What makes a better minibinder for bacterial ATPase P

Target, ATPase P: MIRIDIPGYRTLNLQHLVLDYNGTLACDGQLISELIPPLRQLADNLTLHVITADTHGSAAQQLAAVSARLEVLEPNNQDVGKQRFIHQLGHDNCAAIGNGYNDHLMLRDAALGLAVIGPEAAATIALNAADTVCLSCYEALELLLRPTRLIATLRR

Starting minibinder: QSEDRFENLSPEEQELIRRIAAKFAEASGQSPEFALNHMADLLYVGFTEAELLEVVERAKEINEELNQ

This is the structural model for those sequences.
């Protein structure tokens, strides 16, 4: 669990980190390998959940070095599917990271929503739904590892 | 960082990665090209030989789960 006290904003008690795969952890279906060390560090204190459509196991094998639970969602209504998943985990204890249109409900409802403008760009609806926007997934993970930056950005 | 990290390794590192990537390809069912590039990426981000071998064992478990 990671506890973050943000004066005038809220206290975060994070137990789960929910990450979309394509466009967030991956570019062109390939895991961004620089994300592996910070993901491993976060897995010490959070349960990591990676949302993927991959049924052939490529995402699972690319994440073999990371302790994470893979969640395969139905192809229909993925935005609602991601939202439902966050609520099933307890959305008030979730941080969520995403870039795409189908992430906006998850980013809105998570206790901390981080939108990422990564190498596959970001949907503006995702940017508007999140609590903060990062220029890379690496920097989003670093906000959770070094929350002083997050506190400075969100405090009143 | 689209650079081929395997090609930039020393000959000793290349030999290590060839050996471990062969084990990873067999364990994971992934292509030899994927295995080589992935193991080189892990070495680049700081994995030791022992940690790479642990990833190979994890890949075997994942592959067995996917094929059940």
């Amino acid at each position: 669990m990671i506890r973050i006290d943000i004066p005038g904003y809220r206290t975060l008690n994070l137990q789960h980190l929910v990450l979309d795969y394509n466009g967030t952890l991956a570019c062109d279906g390939q895991l961004i390998s620089e994300l592996i060390p910070p993901l491993r560090q976060l897995a010490d204190n959070l349960t990591l959940h990676v949302i993927t459509a991959d049924t052939h196991g490529s995402a699972a094998q690319q994440l073999a070095a990371v302790s994470a639970r893979l969640e395969v969602l139905e192809p229909n209504n993925q935005d609602v599917g991601k939202q439902r998943f966050i609520h099933q985990l307890g959305h008030d204890n979730c941080a969520a990271i995403g870039n795409g249109y189908n992430d906006h409900l998850m980013l809105r409802d998570a206790a901390l929503g981080l939108a990422v403008i990564g190498p596959e760009a970001a949907a503006t609806i995702a940017l508007n739904a999140a609590d903060t926007v990062c220029l890379s997934c690496y920097e989003a993970l670093e906000l959770l590892l070094r929350p002083t930056r997050l506190i400075a950005t969100l405090r009143r | 960082q689209s650079e081929d990290r395997f090609e930039n390794l020393s000959p000793e590192e290349q030999e290590l990665i060839r050996r471990i990537a062969a084990k990873f390809a067999e364990a994971s069912g992934q292509s030899p090209e994927f295995a080589l590039n992935h193991m080189a990426d892990l070495l680049y981000v700081g994995f030791t030989e022992a940690e790479l071998l642990e990833v190979v064992e994890r890949a075997k478990e994942i592959n067995e789960e996917l094929n059940q």

All structures here are computer models, and the effects on binding are estimates drawn from them, untested by experiment.

Step 1. Q: What do p.Arg58Tyr and p.Leu66Met do in the binder's helix 4?
A: They are predicted to be strongly deleterious. In the starting design, Arg58 rests against target Ala64 and Leu66 against target Gly57. The variant has no reliable docking position, so neither substitution can be singled out.

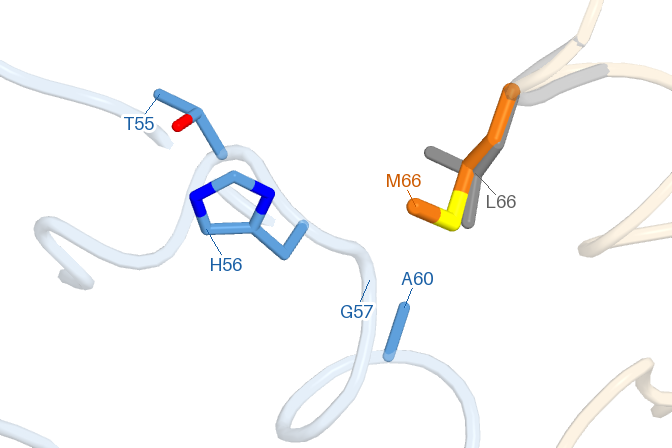
p.Leu66Met overlaid on the earlier pose near target Thr55, Gly57 and Ala60, with the old side chain gray, the new one orange and target residues blue. Here and below, any dashes link polar atoms that lie close in one sampled model; the discussion ignores those that don't recur across predictions.

Step 2. Q: How does p.Ser28Thr fare in helix 2?
A: The prediction is strongly deleterious. Binder Ser28 lies against target Gln61, and with threonine the binding mode becomes uncertain. The added methyl group may crowd this spot, or its branching may strain the helix.

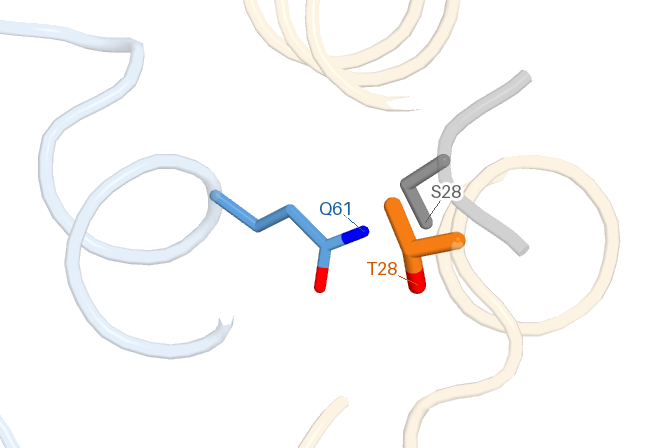
p.Ser28Thr beside target Gln61.

Step 3. Q: What follows from p.Arg5Leu in helix 1 with p.Ile62Val in helix 4?
A: A strongly deleterious effect is predicted. Binder Arg5 hydrogen-bonds to target Ser33 and forms a salt bridge with target Glu34, while binder Ile62 nestles against target Ala60, Gln61 and Ala64. Leucine cannot make those polar bonds and valine fills less space. Either could explain why no clear pose emerges.

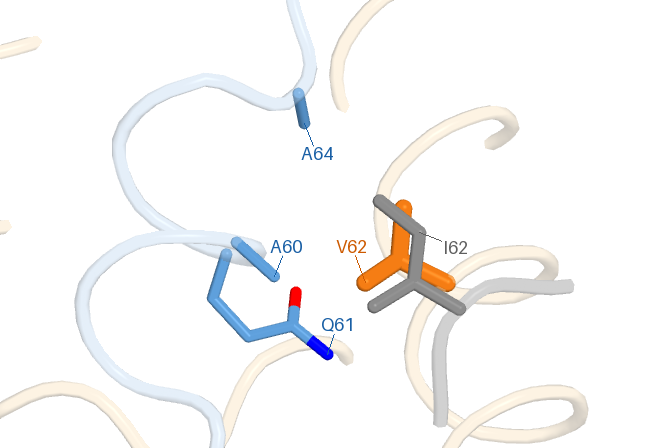
p.Ile62Val beside target Ala60, Gln61 and Ala64.

Step 4. Q: What about p.Arg5Glu with p.Asp41Gly in helix 3?
A: This pair is expected to be strongly deleterious, with no dependable pose. Glutamate may repel target Glu34, which Arg5 attracted. Glycine removes the side chain that met target Ser33 and may also loosen the helix.

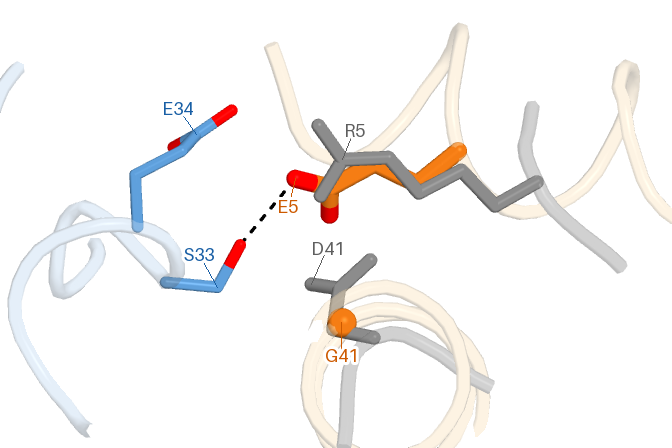
p.Arg5Glu and p.Asp41Gly near target Ser33 and Glu34.

Step 5. Q: What comes of p.Phe24Tyr in helix 2, p.Leu43Tyr in helix 3, and p.Ala59Gly and p.Leu66Gln in helix 4?
A: The set is predicted to be beneficial and becomes the best design so far. Where Phe24 only grazed target Gln61, tyrosine's hydroxyl allows a hydrogen bond. Binder Gln66 trades packing on target Gly57 for a hydrogen bond to the target's Thr55 backbone. Binder position 59 keeps its backbone bond to Gln61, and position 43 still has no lasting contact. Elsewhere in the binder, His38 gains a bond to the Gln61 backbone and Ser28 loses its packing. The new bonds plausibly help, but no substitution can take sole credit.

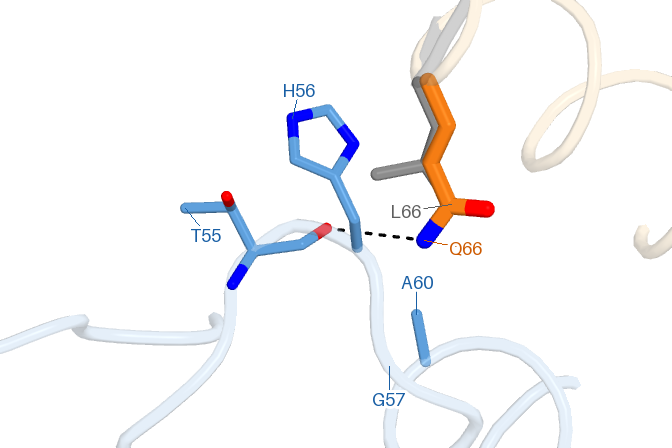
p.Leu66Gln beside target Thr55, His56, Gly57 and Ala60.

Step 6. Q: What does p.His38Phe do in helix 3?
A: It is predicted to be strongly beneficial and is carried forward. Phenylalanine gives up histidine's bond to the target's Gln61 backbone, but keeps contact with target Gln62 and extends to Ala64. Binder Leu42 also settles against target Ala65, while binder Gln66 loses its hydrogen bond. Nonpolar packing seems worth more here than the lost bonds.

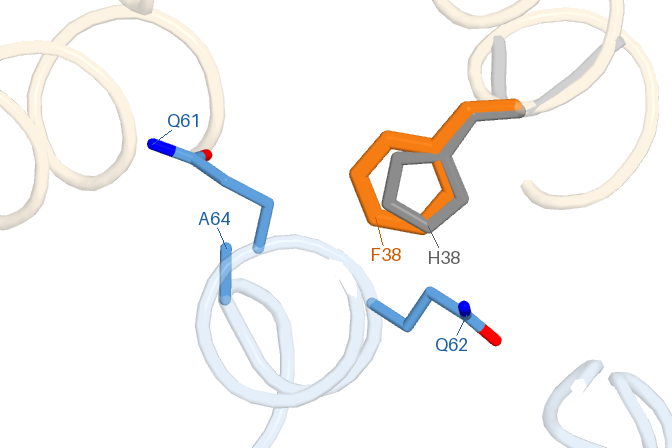
p.His38Phe beside target Gln61, Gln62 and Ala64.

Step 7. Q: How do p.Arg5Gln, p.Ser28Leu, p.Ile62Met and the loop substitution p.Phe47Trp fare together?
A: They are predicted to be strongly deleterious, leaving the pose unresolved. Gln5 lacks the charge to pair with target Glu34. Leu28 adds bulk near target Gln61, Met62 reshapes the packing beside it, and Trp47 enlarges a ring that lay against target Ile36, Arg40 and Ala65. Any of these could be responsible.

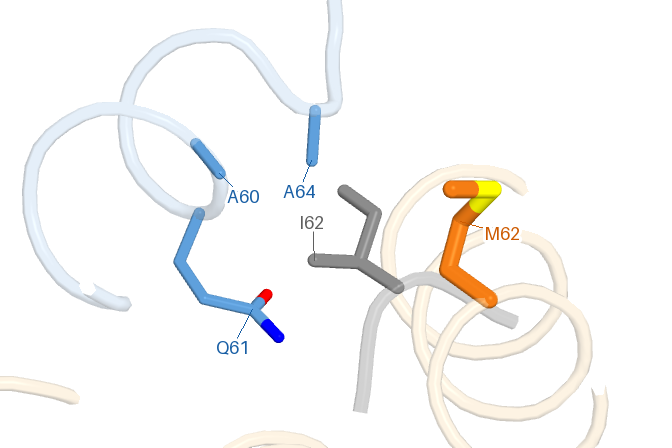
p.Ile62Met overlaid on the earlier pose near target Ala60, Gln61 and Ala64.

Step 8. Q: What happens with p.Tyr44Arg in helix 3?
A: The modeled effect is deleterious. Tyrosine hardly reached target Glu34, whereas arginine forms a salt bridge with it and a hydrogen bond to target Ser33. However, binder Arg5 loses its own bond to Ser33, suggesting that the arginines compete for the same partners.

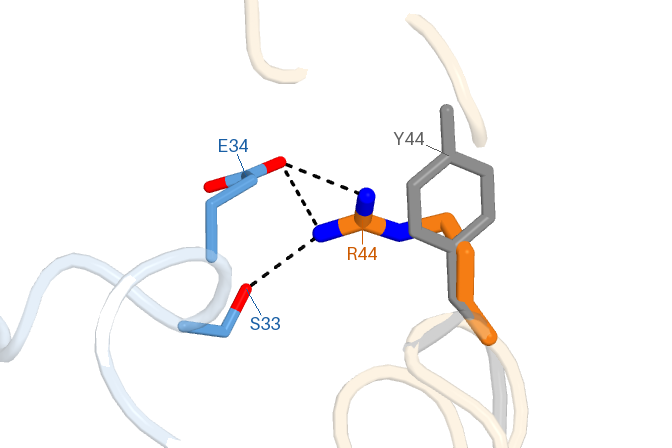
p.Tyr44Arg beside target Ser33 and Glu34.

Step 9. Q: What results from p.Phe34Tyr, p.Asp41Glu and p.Val45Asp in helix 3, plus p.Gln66Ile?
A: The combination is predicted to be strongly deleterious. Binder Glu41 gains a hydrogen bond to target Ser33, and Ile66 packs against target Gly57. But binder Tyr34 and Phe38 lose packing on target Gln62, Asp45 keeps target Pro37 but loses Ser33, and Arg5 loses its bonds to Ser33 and Glu34. Extra negative charge near target Glu34 may contribute.

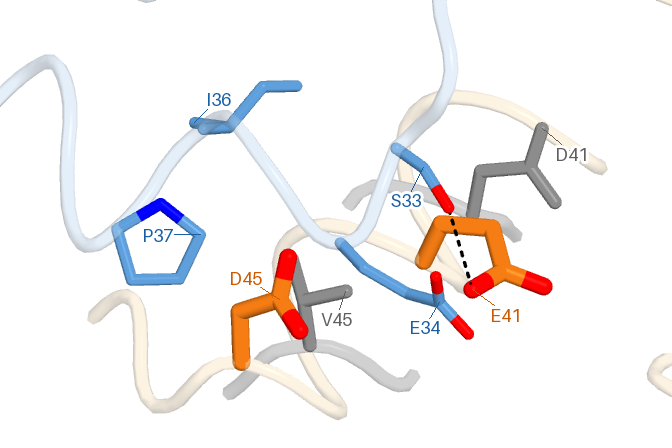
p.Val45Asp and p.Asp41Glu near target Ser33, Glu34, Ile36 and Pro37.

Step 10. Q: What is the effect of p.Arg58Ser in helix 4?
A: It is expected to be strongly deleterious. Serine touches target Ala64 as arginine did, so the contacts do not explain the result. Arginine's length, charge or support for the helix may matter.

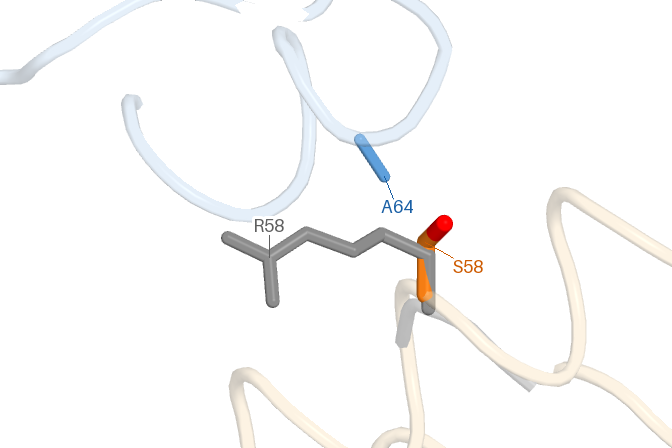
p.Arg58Ser beside target Ala64.

Step 11. Q: How does p.Ile62Gln fare?
A: The prediction is strongly deleterious. Isoleucine packed against target Ala60, Gln61 and Ala64, but glutamine only brushes Ala64. Binder Gln30 replaces Tyr24 in bonding to Gln61, Arg58 swaps packing on Ala64 for a bond to its backbone, and binder Glu51 loses a salt bridge with target Arg40. A compact nonpolar side chain at 62 appears to hold this region in place.

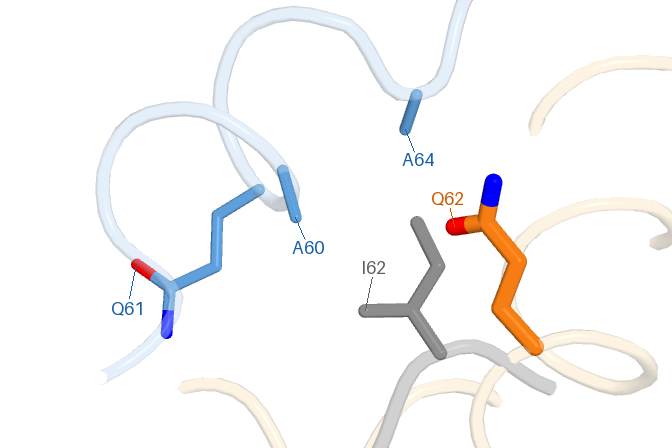
p.Ile62Gln beside target Ala60, Gln61 and Ala64.

Step 12. Q: What do p.Arg5Thr, p.Asp41Ala, p.Glu51Tyr and p.Ile62Val do together?
A: They are predicted to be strongly deleterious, with no trustworthy pose. The binder loses the charges that paired with target Glu34 and Arg40, and its side chains facing target Ser33 and Ala60 shrink. These effects cannot be separated.

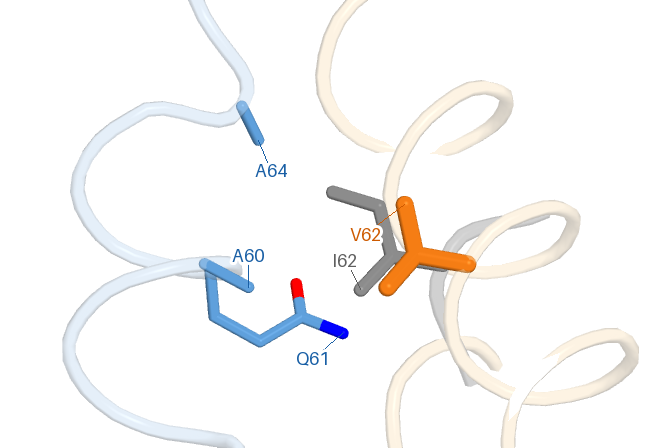
p.Ile62Val overlaid on the earlier pose near target Ala60, Gln61 and Ala64.

Step 13. Q: What about p.Leu42Gln in helix 3 with p.Ile62Thr?
A: A strongly deleterious outcome is predicted, and the docking is uncertain. Binder Leu42 covered target Ile36 and Ala65, and Ile62 covered Ala60, Gln61 and Ala64. Polar replacements probably suit this largely nonpolar surface poorly.

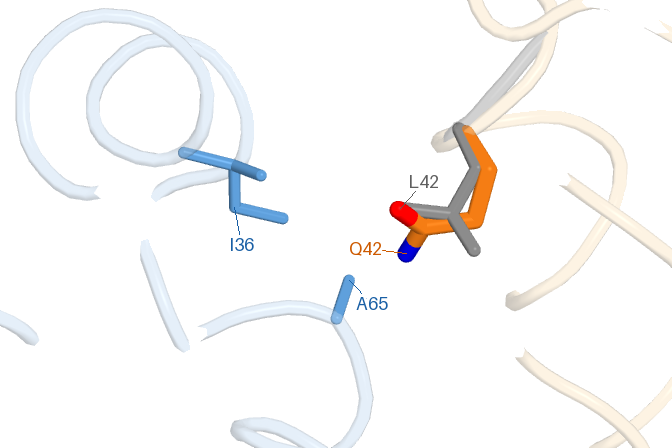
p.Leu42Gln overlaid on the earlier pose near target Ile36 and Ala65.

Step 14. Q: What follows from p.Gly59Glu and p.Gln66Asp in helix 4?
A: The pair is expected to be strongly deleterious, with no settled pose. Binder Gly59 bonded to target Gln61 through its backbone, an approach glutamate might obstruct. Aspartate puts a charge where Gln66 skimmed target His56, Gly57 and Ala60, and could also contribute.

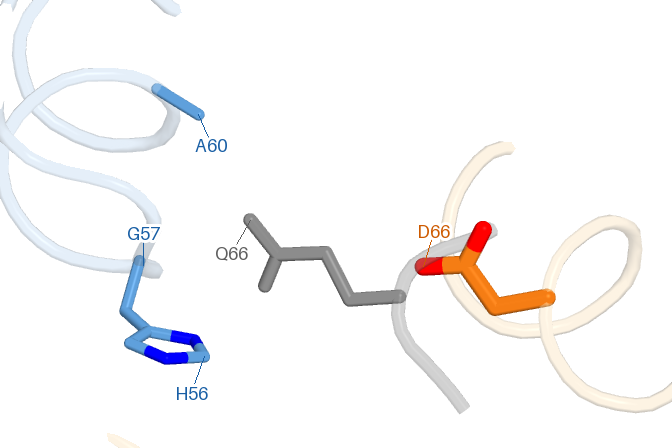
p.Gln66Asp overlaid on the earlier pose near target His56, Gly57 and Ala60.

Step 15. Q: What do the loop substitutions p.Gln30Met and p.Phe47Leu do?
A: They are predicted to be beneficial, and both join the best design so far. Binder Met30 lies against target Gln61 as glutamine did, but is less polar. Leu47 only grazes target Ile36, Arg40 and Ala65, where phenylalanine packed. In this design, binder Gln66 again bonds to the target's Thr55 backbone. The contacts do not clearly explain the gain.

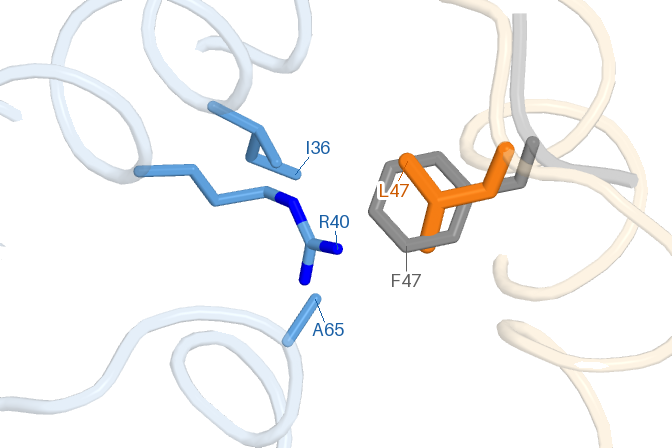
p.Phe47Leu beside target Ile36, Arg40 and Ala65.

Step 16. Q: What does p.Gln66Trp do near the end of helix 4?
A: It is predicted to be neutral and is not kept. Tryptophan exchanges the bond to the target's Thr55 backbone for packing against target Thr55, Gly57, Ala60, Leu70 and Val72. The broader contact may simply offset the lost bond.

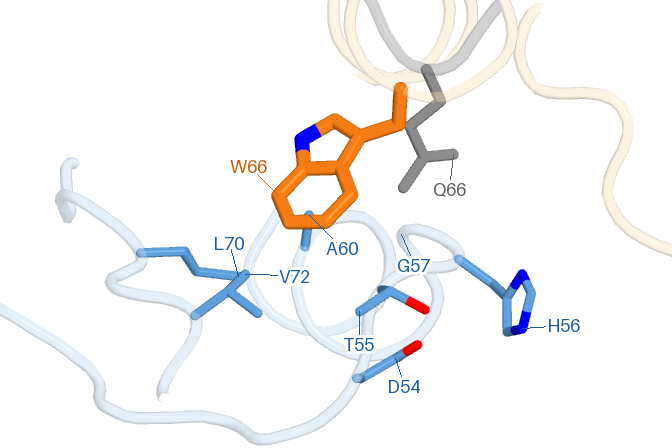
p.Gln66Trp beside target Thr55, Gly57, Ala60, Leu70 and Val72.

Step 17. Q: How do p.Glu51Phe and p.Arg58Thr fare in helix 4?
A: Their predicted effect is strongly deleterious, and the binder cannot be placed reliably. Phenylalanine cannot keep the salt bridge to target Arg40, while threonine puts a short, uncharged side chain by target Ala64, as serine did in step 10. Both may contribute.

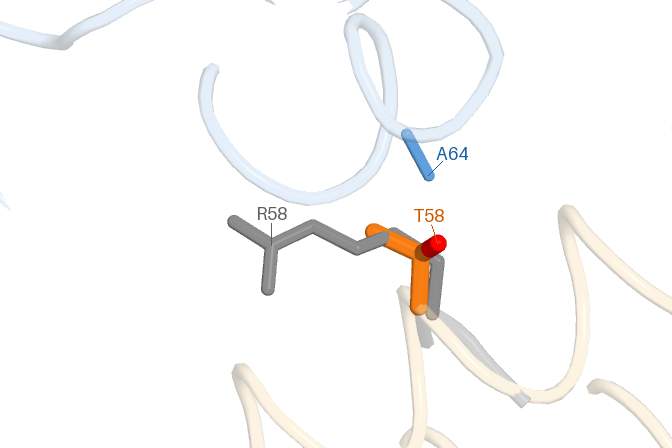
p.Arg58Thr overlaid on the earlier pose near target Ala64.

Step 18. Q: What happens with p.Arg58Lys?
A: The prediction is neutral, and arginine stays. Lysine preserves the contact with target Ala64. Taken with the serine result, this suggests that a long, positive side chain matters more than arginine's particular tip.

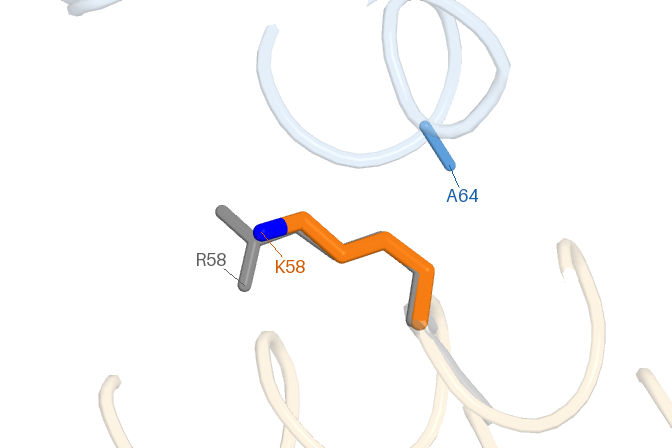
p.Arg58Lys beside target Ala64.

Step 19. Q: What comes of p.Leu47Ala with p.Glu51Gln?
A: The pair is predicted to be deleterious. Alanine loses leucine's light contact with target Ile36, Arg40 and Ala65, and neutral glutamine only brushes Arg40, without a salt bridge. Either loss may account for the result.

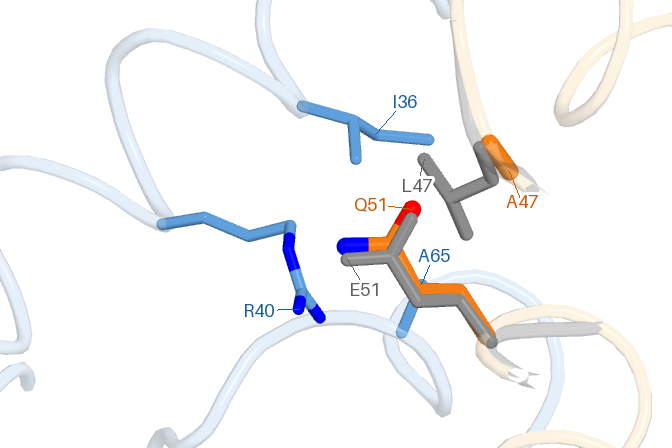
p.Leu47Ala and p.Glu51Gln near target Ile36, Arg40 and Ala65.

The best design overall comes from step 15 and carries p.Phe24Tyr, p.Gln30Met, p.His38Phe, p.Leu43Tyr, p.Phe47Leu, p.Ala59Gly and p.Leu66Gln. It is predicted to be far better than the start, with a confidently modeled interface.

Final minibinder: QSEDRFENLSPEEQELIRRIAAKYAEASGMSPEFALNFMADLYYVGLTEAELLEVVERGKEINEEQNQ

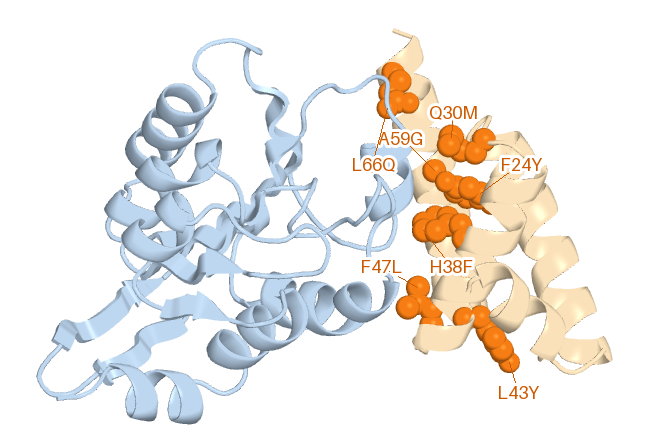
The final complex, with the target pale blue, the binder pale orange and side chains that differ from the start as orange spheres.

For this target, the predictions favor nonpolar packing over its Ala60 to Ala65 stretch and Ile36. The clearest evidence is for binder Phe38 and Ile62, which work alongside Met30, Phe34, Leu42 and Val55. Position 58 does best with arginine or lysine. Around target Gln61, the favored design has hydrogen bonds from binder Tyr24 and the Gly59 backbone, and a small serine at 28. Position 66 accepts either glutamine or tryptophan.

The favored design also pairs binder Arg5 with target Glu34 and binder Glu51 with target Arg40, while binder Asp41 and Val45 rest on target Ser33. These positions were only changed alongside others, so their individual value is less certain. The predictions argue against removing those salt bridges, adding a competing arginine at 44, enlarging 28, shortening 58 to serine or making 62 polar.